# Side-chain substitutions in a nanobody designed against tautomerase YrdN

The starting design is a nanobody that sits across a helical surface and an adjoining loop of its target, the tautomerase YrdN from Pseudomonadota.

Target sequence: MPLLHFHMLEGRTDTEIKTLLDAAHEAMLEAFEVPRGDRYQLVSEYKPSRMIVEDTGLGIPRTEKVVVVQMFSRPRGEEKTALFYKLLTEYLEKECGISSSDVMVSVVENEDAHWSFGLGRAQFLTGELGGK

Starting nanobody: EVQLVESGGGLVQPGGSLTLSCAASGSIAEFSLMAWYRQAPGKKRELVAGIFRRGVTEYMDSVKGRFTISRDNAKNSVYLQMNSLRAEDTAVYYCAARYLTYDDVSYYWGQGTLVTVSS

Predicted complex (target, then binder):
């Protein structure tokens, strides 16, 4: 049940954002082997002065298409997480024309107790949701 | 339900080549992953190679550069070309398909085909 927050510059249409979110969802499903209904995506748009993404000297050129993806997830392991980076960049390039140099991801891992999908319950602890 | 049938296994000398085939009883276009797994005696089943619906491939480290996965959606078939075979490649090879629904994840498995690499 990853929660994804997409940070991007202003300028994309609703259709372009939908295409981006659909492609990212497919990458997440395939990497983490989760049902299609495991979809939790937020978008924030910024004026250029409010979104600064450099490269720490790695030689990664950014353009106005830059997207920062924050993901909250229970542990998925190093291999599946690396697969997610690969699929995400492949699908965003193919479907959205976004270069892999414009995609930054940071993952925060948490535990069963740190999720409430609603109704004031922790559905992983009540047994309403199982492992994935 | 889709049935998967592997073929192409056999006995081969080290350095040799084999092509494994997996024929599906129905369309493979909608599976999120078509993959080859293998299991040597006394070992866990492990992913060897996978091809995702949109064509991205993954390989385990020990087979990179030697094995190639491919798919032919028109023939509902998946292939594993195995080159430069080594004794440690000896295993039963299984074709697998992963299907994702709104609320579930399903795997379909073939019966397996034995590959033996021996001098």
């Amino acid at each position: 049940m990853p929660l994804l927050h997409f940070h991007m510059l202003e300028g994309r249409t609703d259709t372009e954002i939908k295409t981006l979110l659909d492609a990212a969802h497919e990458a997440m499903l395939e990497a983490f082997e989760v049902p299609r209904g495991d979809r939790y995506q937020l978008v924030s748009e910024y004026k250029p002065s409010r979104m600064i993404v450099e490269d720490t000297g790695l030689g990664i050129p950014r353009t106005e298409k830059v997207v920062v993806v924050q993901m909250f997830s229970r542990p998925r392991g190093e291999e599946k997480t690396a697969l997610f980076y690969k699929l995400l960049t492949e699908y965003l390039e193919k479907e959205c024309g976004i270069s892999s140099s414009d995609v930054m991801v940071s993952v925060v891992e948490n535990e069963d107790a740190h999720w409430s999908f609603g109704l004031g319950r922790a559905q992983f602890l009540t047994g309403e949701l199982g492992g994935k | 339900e889709v049935q998967l049938v592997e073929s192409g296994g056999g006995l081969v000398q080290p350095g040799g080549s084999l092509t494994l085939s997996c024929a599906a009883s129905g369309s493979i276009a909608e599976f999120s992953l078509m993959a080859w797994y293998r299991q040597a005696p006394g070992k866990k089943r492990e992913l060897v190679a996978g091809i995702f619906r949109r064509g991205v491939t993954e390989y385990m480290d020990s087979v990179k550069g030697r094995f190639t996965i491919s798919r032919d959606n028109a023939k509902n078939s998946v292939y594993l070309q195995m080159n430069s075979l080594r004794a440690e490649d000896t295993a039963v090879y299984y074709c697998a398909a992963r299907y994702l629904t709104y609320d579930d994840v399903s795997y379909y498995w073939g019966q397996g085909t034995l590959v033996t690499v021996s001098s």

Residues are numbered sequentially along each chain, without an antibody numbering scheme. All structures and binding outcomes here are computational estimates, and none has been measured.

The binder's CDR2 covers the helices. Its F52 rests against target E30, L83 and L87, and its V56 against target L87, E90 and Y91. Binder R53, R54 and E58 form salt bridges with target E26, E95 and K86, respectively. CDR3 follows the loop: binder R98 and Y107 engage target E33, while binder T101 and Y102 make backbone-to-backbone hydrogen bonds with target R36 and G37. Each mutant is built on, and compared with, the best design so far.

## 1. L100I and D103L

Together, L100I and D103L are predicted to be beneficial. In CDR3, isoleucine keeps the contact with target L29 and trades a backbone hydrogen bond to target R36 for packing against P35 and R36. Binder residue 103 only grazes target P35 in either form. A closer fit to the loop may explain the gain, and both substitutions are carried forward.

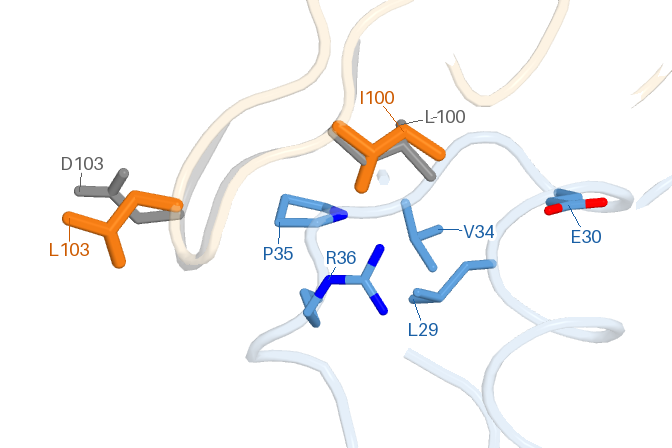
L100I and D103L near target L29, E30, V34, P35 and R36, with old side chains gray, new ones orange and target residues blue. In every panel, a dashed line is a polar contact in that particular model; the discussion ignores those that don't recur across predictions.

## 2. R53N

R53N is predicted to be strongly deleterious. The CDR2 arginine pairs with target E26, and without it the binder cannot be placed reliably. A short, uncharged asparagine probably cannot replace that salt bridge, so arginine stays.

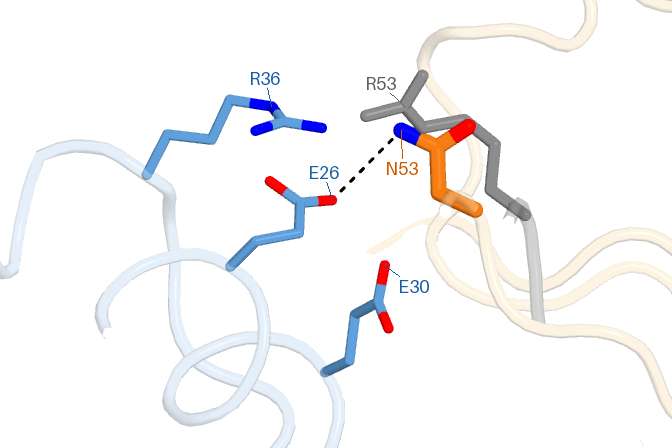
R53N with target E26, E30 and R36.

## 3. S32G and T101N

The prediction for S32G with T101N is very harmful, and the pair is discarded. Binder S32 lies at the edge of target E30 and binder T101 bonds to the backbone of target R36, but the mutant's binding mode is uncertain. Either glycine's flexibility or the loss of threonine's branching could unsettle a binding loop.

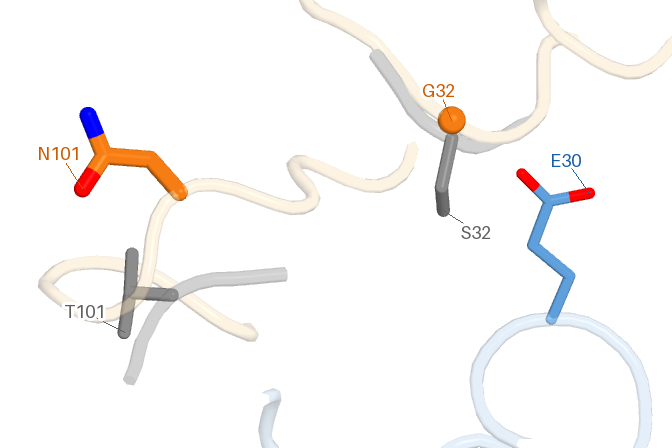
T101N and S32G near target E30, with the mutant laid onto the earlier design's pose.

## 4. R98K and Y102F

Combining R98K and Y102F is predicted to be harmful. Lysine preserves the salt bridge to target E33 but loses arginine's packing against target E30 and its hydrogen bond to that backbone. Binder R53 also comes near the like-charged target R36. Phenylalanine retains the contacts with target G37, which makes lysine the likelier cause; neither is kept.

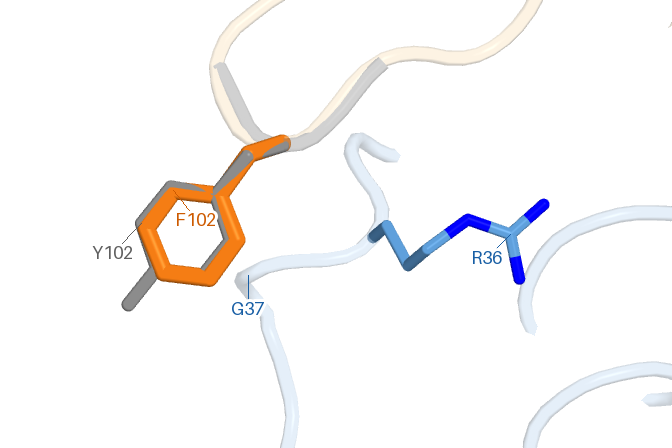
Y102F beside target R36 and G37.

## 5. E58I

E58I is predicted to be helpful and joins the best design so far. The CDR2 glutamate touches target L83 and forms a salt bridge with target K86, whereas isoleucine simply lies against K86. Binder T57 loses its backbone hydrogen bond to that lysine, and binder R53 approaches target R36. Isoleucine may suit the lysine's hydrocarbon stem, but the contacts do not readily explain the gain.

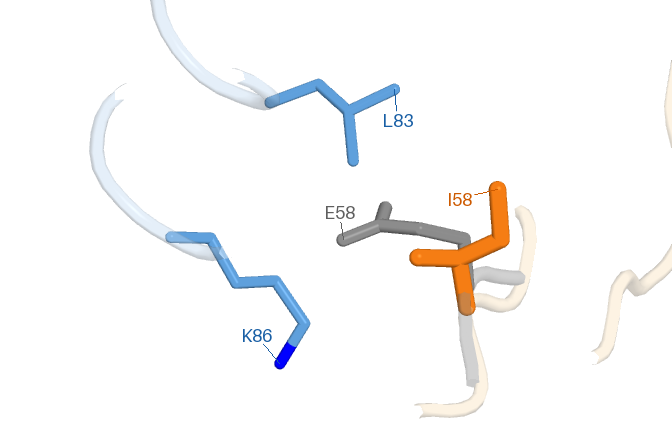
E58I with target L83 and K86.

## 6. F52Y and R98M

A strongly deleterious effect is predicted for F52Y with R98M, and the mutant, which has no dependable placement, is dropped. Tyrosine adds a hydroxyl to a ring that meets target E30, L83 and L87, while methionine removes the charge paired with target E33. Either change could be costly.

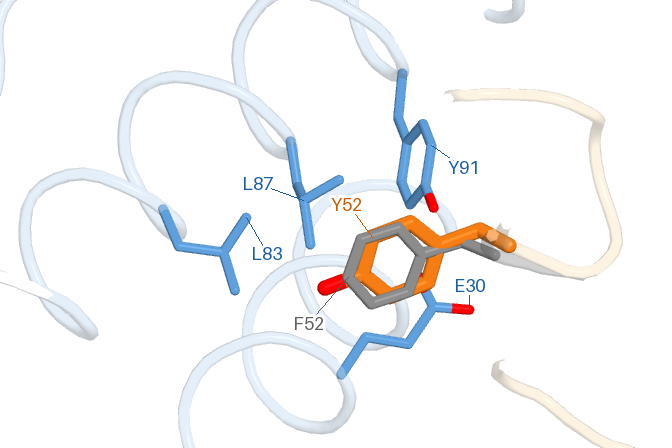
F52Y among target E30, L83, L87 and Y91, with the mutant laid onto the earlier design's pose.

## 7. L33K

L33K is predicted to be harmful and is not adopted. Neither leucine nor lysine makes a persistent contact with the target from this CDR1 position, so the interface offers no clear explanation.

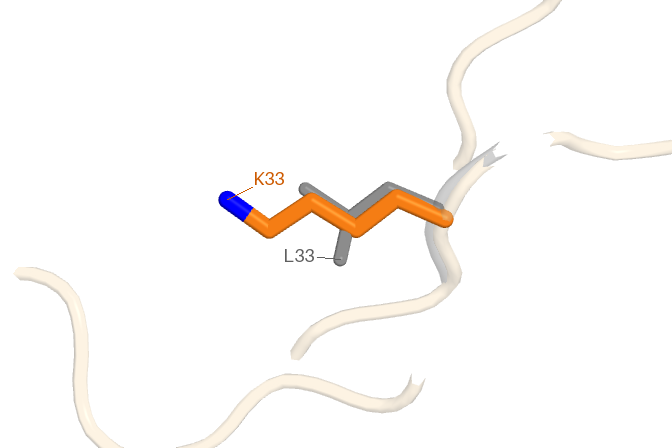
L33K, with no target residue close enough to be drawn.

## 8. L33K and D104E

Pairing L33K with D104E is also predicted to be deleterious. Binder K33 again finds no lasting partner, and either acid at binder position 104 merely brushes target P35. Given the previous mutant, lysine could account for the loss, and the pair is set aside.

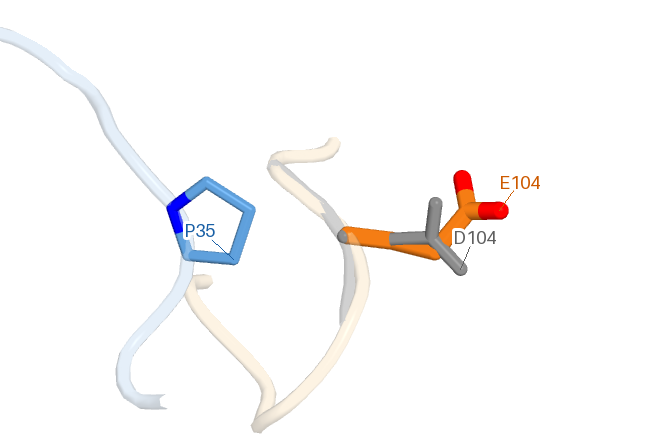
D104E near target P35.

## 9. L103D and S106T

L103D with S106T is predicted to be neutral, leaving the best design so far unchanged. In CDR3, residue 103 remains at the margin of target P35, and residue 106 has no consistent target contact. That aspartate can return without evident cost suggests that L100I supplies the first mutant's gain, although S106T complicates the comparison.

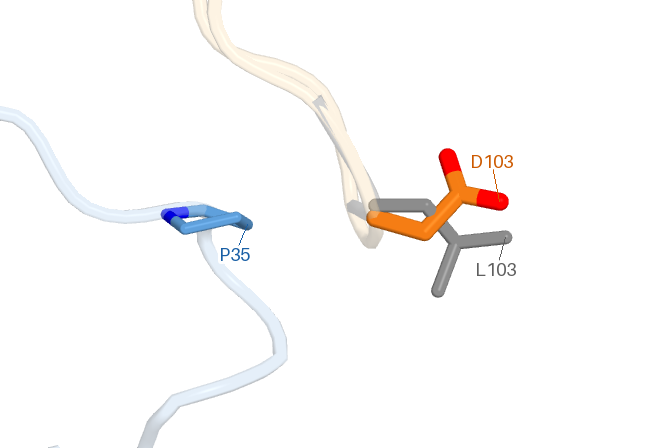
L103D beside target P35.

## 10. D104E

Alone, D104E is predicted to be harmless but brings no gain and is not retained. The longer side chain keeps the same charge and the same glancing contact with target P35. This supports L33K as the source of the loss in mutant 8.

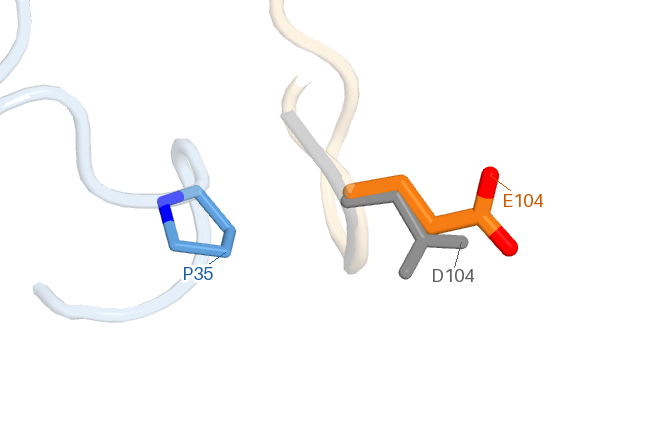
D104E and the neighboring target P35.

## 11. R54Y

R54Y is predicted to be deleterious. The CDR2 arginine contacts target E26 and Y91, makes a backbone hydrogen bond to target K94 and pairs with target E95. Tyrosine lies against target E90, Y91 and K94 and offers E95 only a hydrogen bond. Binder S32 and R53 gain contacts with target E30, while binder V56 loses target Y91. The new contacts apparently fail to compensate, and arginine stays.

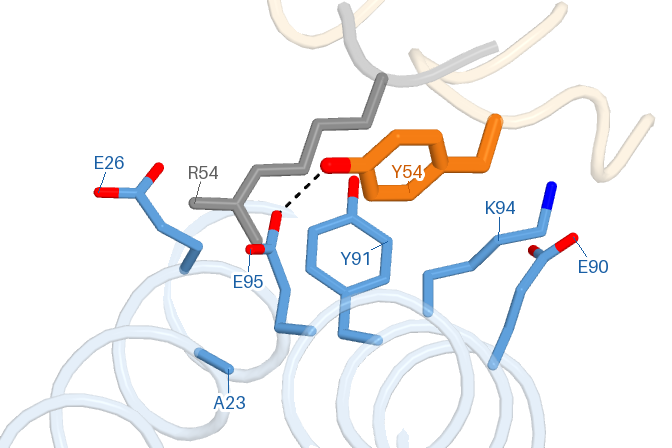
R54Y among target A23, E26, E90, Y91, K94 and E95.

## 12. V56L and I100L

The mutant carrying V56L and I100L is predicted to be harmful and is rejected. Leucine at binder position 56 keeps target L87 and E90 but exchanges Y91 for K86. The reversion at 100 restores the backbone hydrogen bond to target R36 while giving up packing against P35 and R36. Both packing changes may contribute.

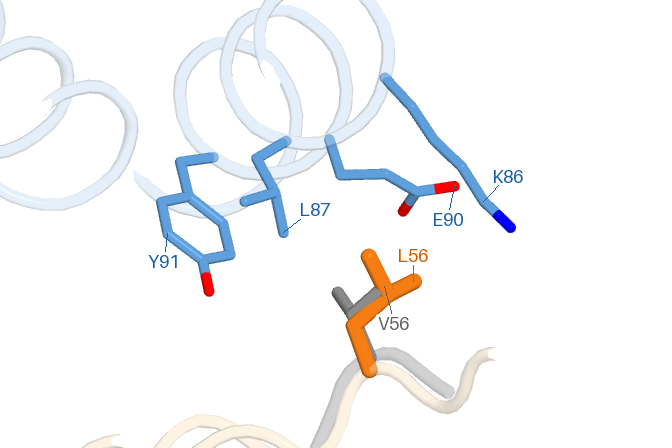
V56L with target K86, L87, E90 and Y91.

## 13. V56K and D104M

V56K and D104M together are predicted to be very harmful, and neither is kept. No convincing bound arrangement emerges. Binder D104 is peripheral, whereas binder V56 nestles against target L87, E90 and Y91, so a long, charged side chain in that partly hydrophobic patch is the more plausible cause.

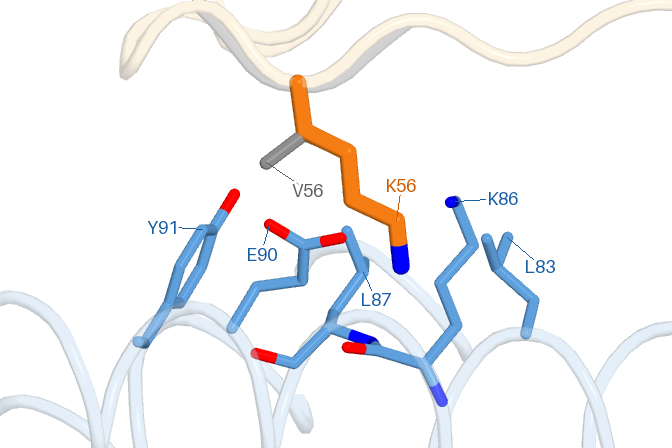
V56K near target L83, K86, L87, E90 and Y91, with the mutant laid onto the earlier design's pose.

## 14. S32K and Y107V

For S32K with Y107V, the prediction is strongly deleterious. The mutant's position on the target is uncertain, and it is dropped. Valine cannot reproduce the tyrosine's hydrogen bond to target E33, and lysine may be too bulky where serine skims target E30; the two effects cannot be separated.

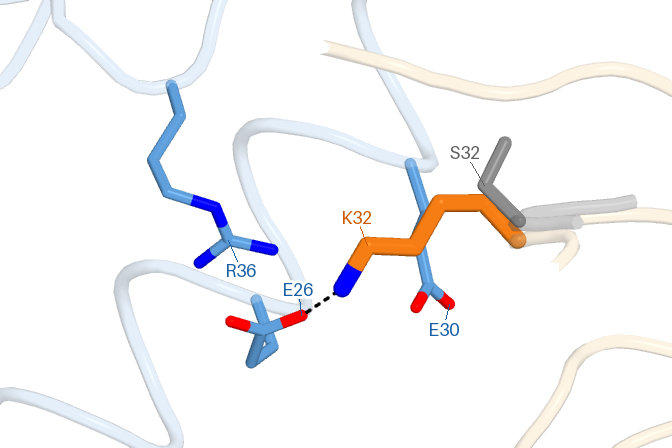
S32K with target E26, E30 and R36.

## 15. R53Y and D104S

R53Y with D104S is predicted to be harmful and is not carried forward. Tyrosine loses the salt bridge to target E26 and scarcely reaches target E30, while serine stays at the fringe of target P35. As with R53N, the result suggests that the salt bridge outweighs any repulsion from target R36.

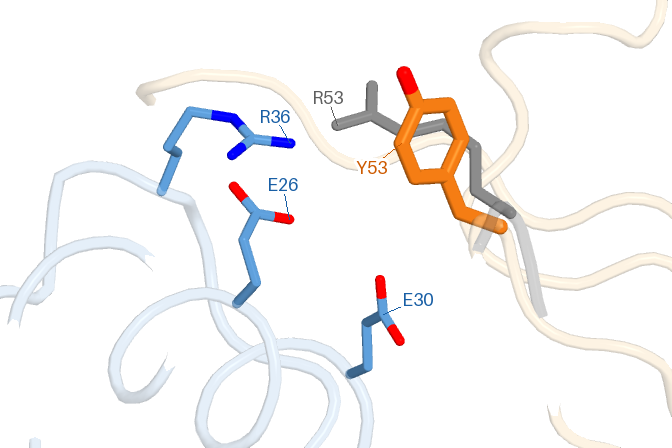
R53Y near target E26, E30 and R36.

## 16. V56I and R98S

A deleterious outcome is predicted for V56I with R98S, so both are discarded. Like leucine, isoleucine at 56 trades target Y91 for K86. Serine loses arginine's contacts with target E30 and its salt bridge to target E33, and binder Y107 no longer hydrogen-bonds to E33. Leaving that carboxylate without these partners plausibly contributes.

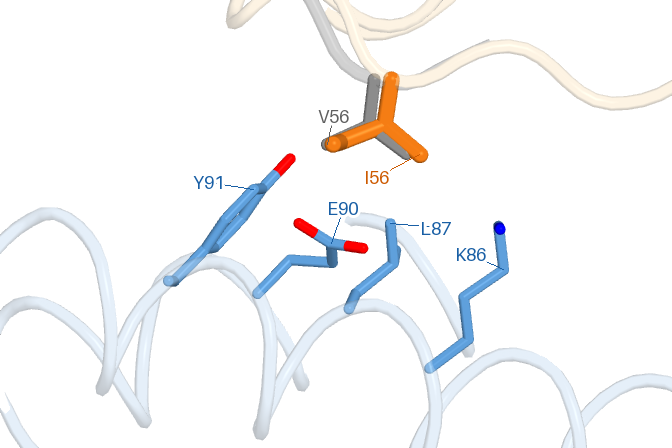
V56I with target K86, L87, E90 and Y91.

## 17. I58T and T101S

Introducing I58T and T101S is predicted to be very harmful, and neither is retained. Binder I58 rests on target K86 and binder T101 bonds to target R36, but neither replacement holds a stable target contact. Serine has the same backbone groups as threonine, so an altered loop shape or binder position may be responsible.

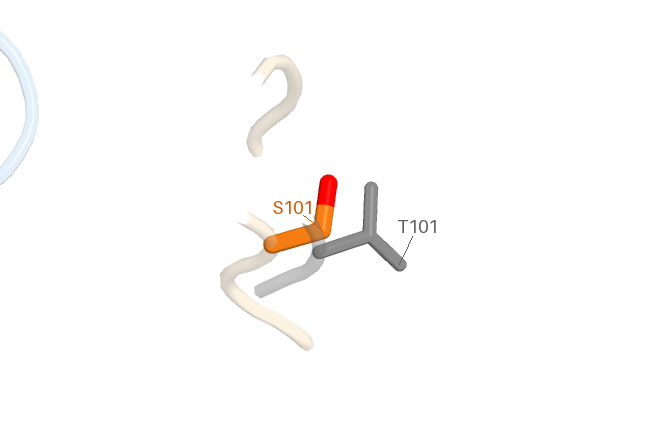
T101S with the old binder laid onto the new pose and no target residue close enough to be drawn.

## 18. L33K and R98M

L33K with R98M is predicted to be beneficial, and both are kept. Methionine lies against target E33 but gives up arginine's salt bridge and its contacts with target E30. Binder K33 now forms the salt bridge to target E33 instead. Because L33K alone is predicted to be harmful, the substitutions appear to cooperate: removing arginine may free the space and relieve the repulsion that keep lysine from the carboxylate.

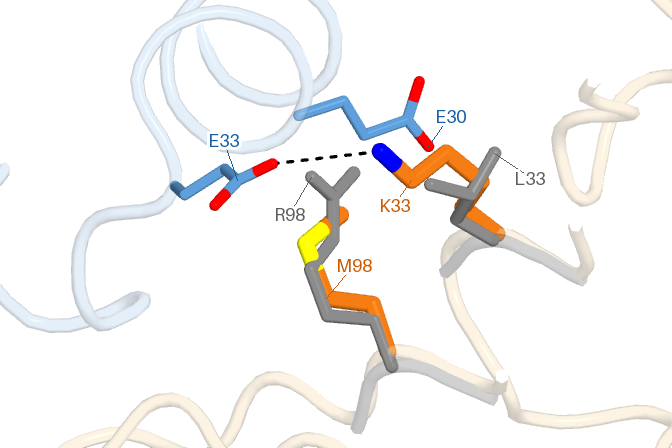
R98M and L33K with target E30 and E33.

## The resulting design and the target's preferences

Mutant 18 is the best design overall. It carries L33K, E58I, R98M, L100I and D103L, is predicted to be far better than the start, and has a confidently modelled interface.

Final sequence: EVQLVESGGGLVQPGGSLTLSCAASGSIAEFSKMAWYRQAPGKKRELVAGIFRRGVTIYMDSVKGRFTISRDNAKNSVYLQMNSLRAEDTAVYYCAAMYITYLDVSYYWGQGTLVTVSS

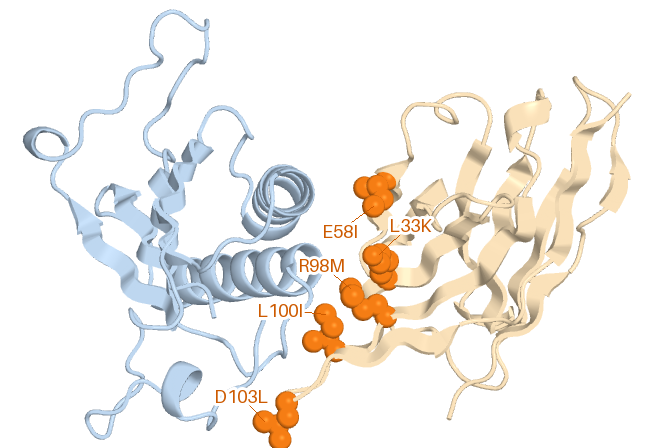
The whole final complex, with the target pale blue, the binder pale orange and side chains that differ from the start as orange spheres.

On the helices, the predictions favor hydrophobic side chains bordered by positive charge. Binder F52 and V56 cover the patch around target L87, binder I58 lies against target K86, and binder R53 and R54 pair with target E26 and E95.

Along the loop, they favor binder I100 against target L29, P35 and R36, with binder T101 and Y102 supplying backbone hydrogen bonds and binder V105 covering target V34 and P35. Target E33 appears to want a single positive partner, best supplied by binder K33 alongside M98 and Y107. Binder positions 103, 104 and 106 seem more tolerant.

The predictions argue against removing either CDR2 arginine, placing K33 alongside R98 in the binder, or leaving target E33 without a countercharge. Larger residues at binder position 56 and replacements of binder S32, F52, T101 or Y107 also look unfavorable, although that evidence comes only from paired substitutions.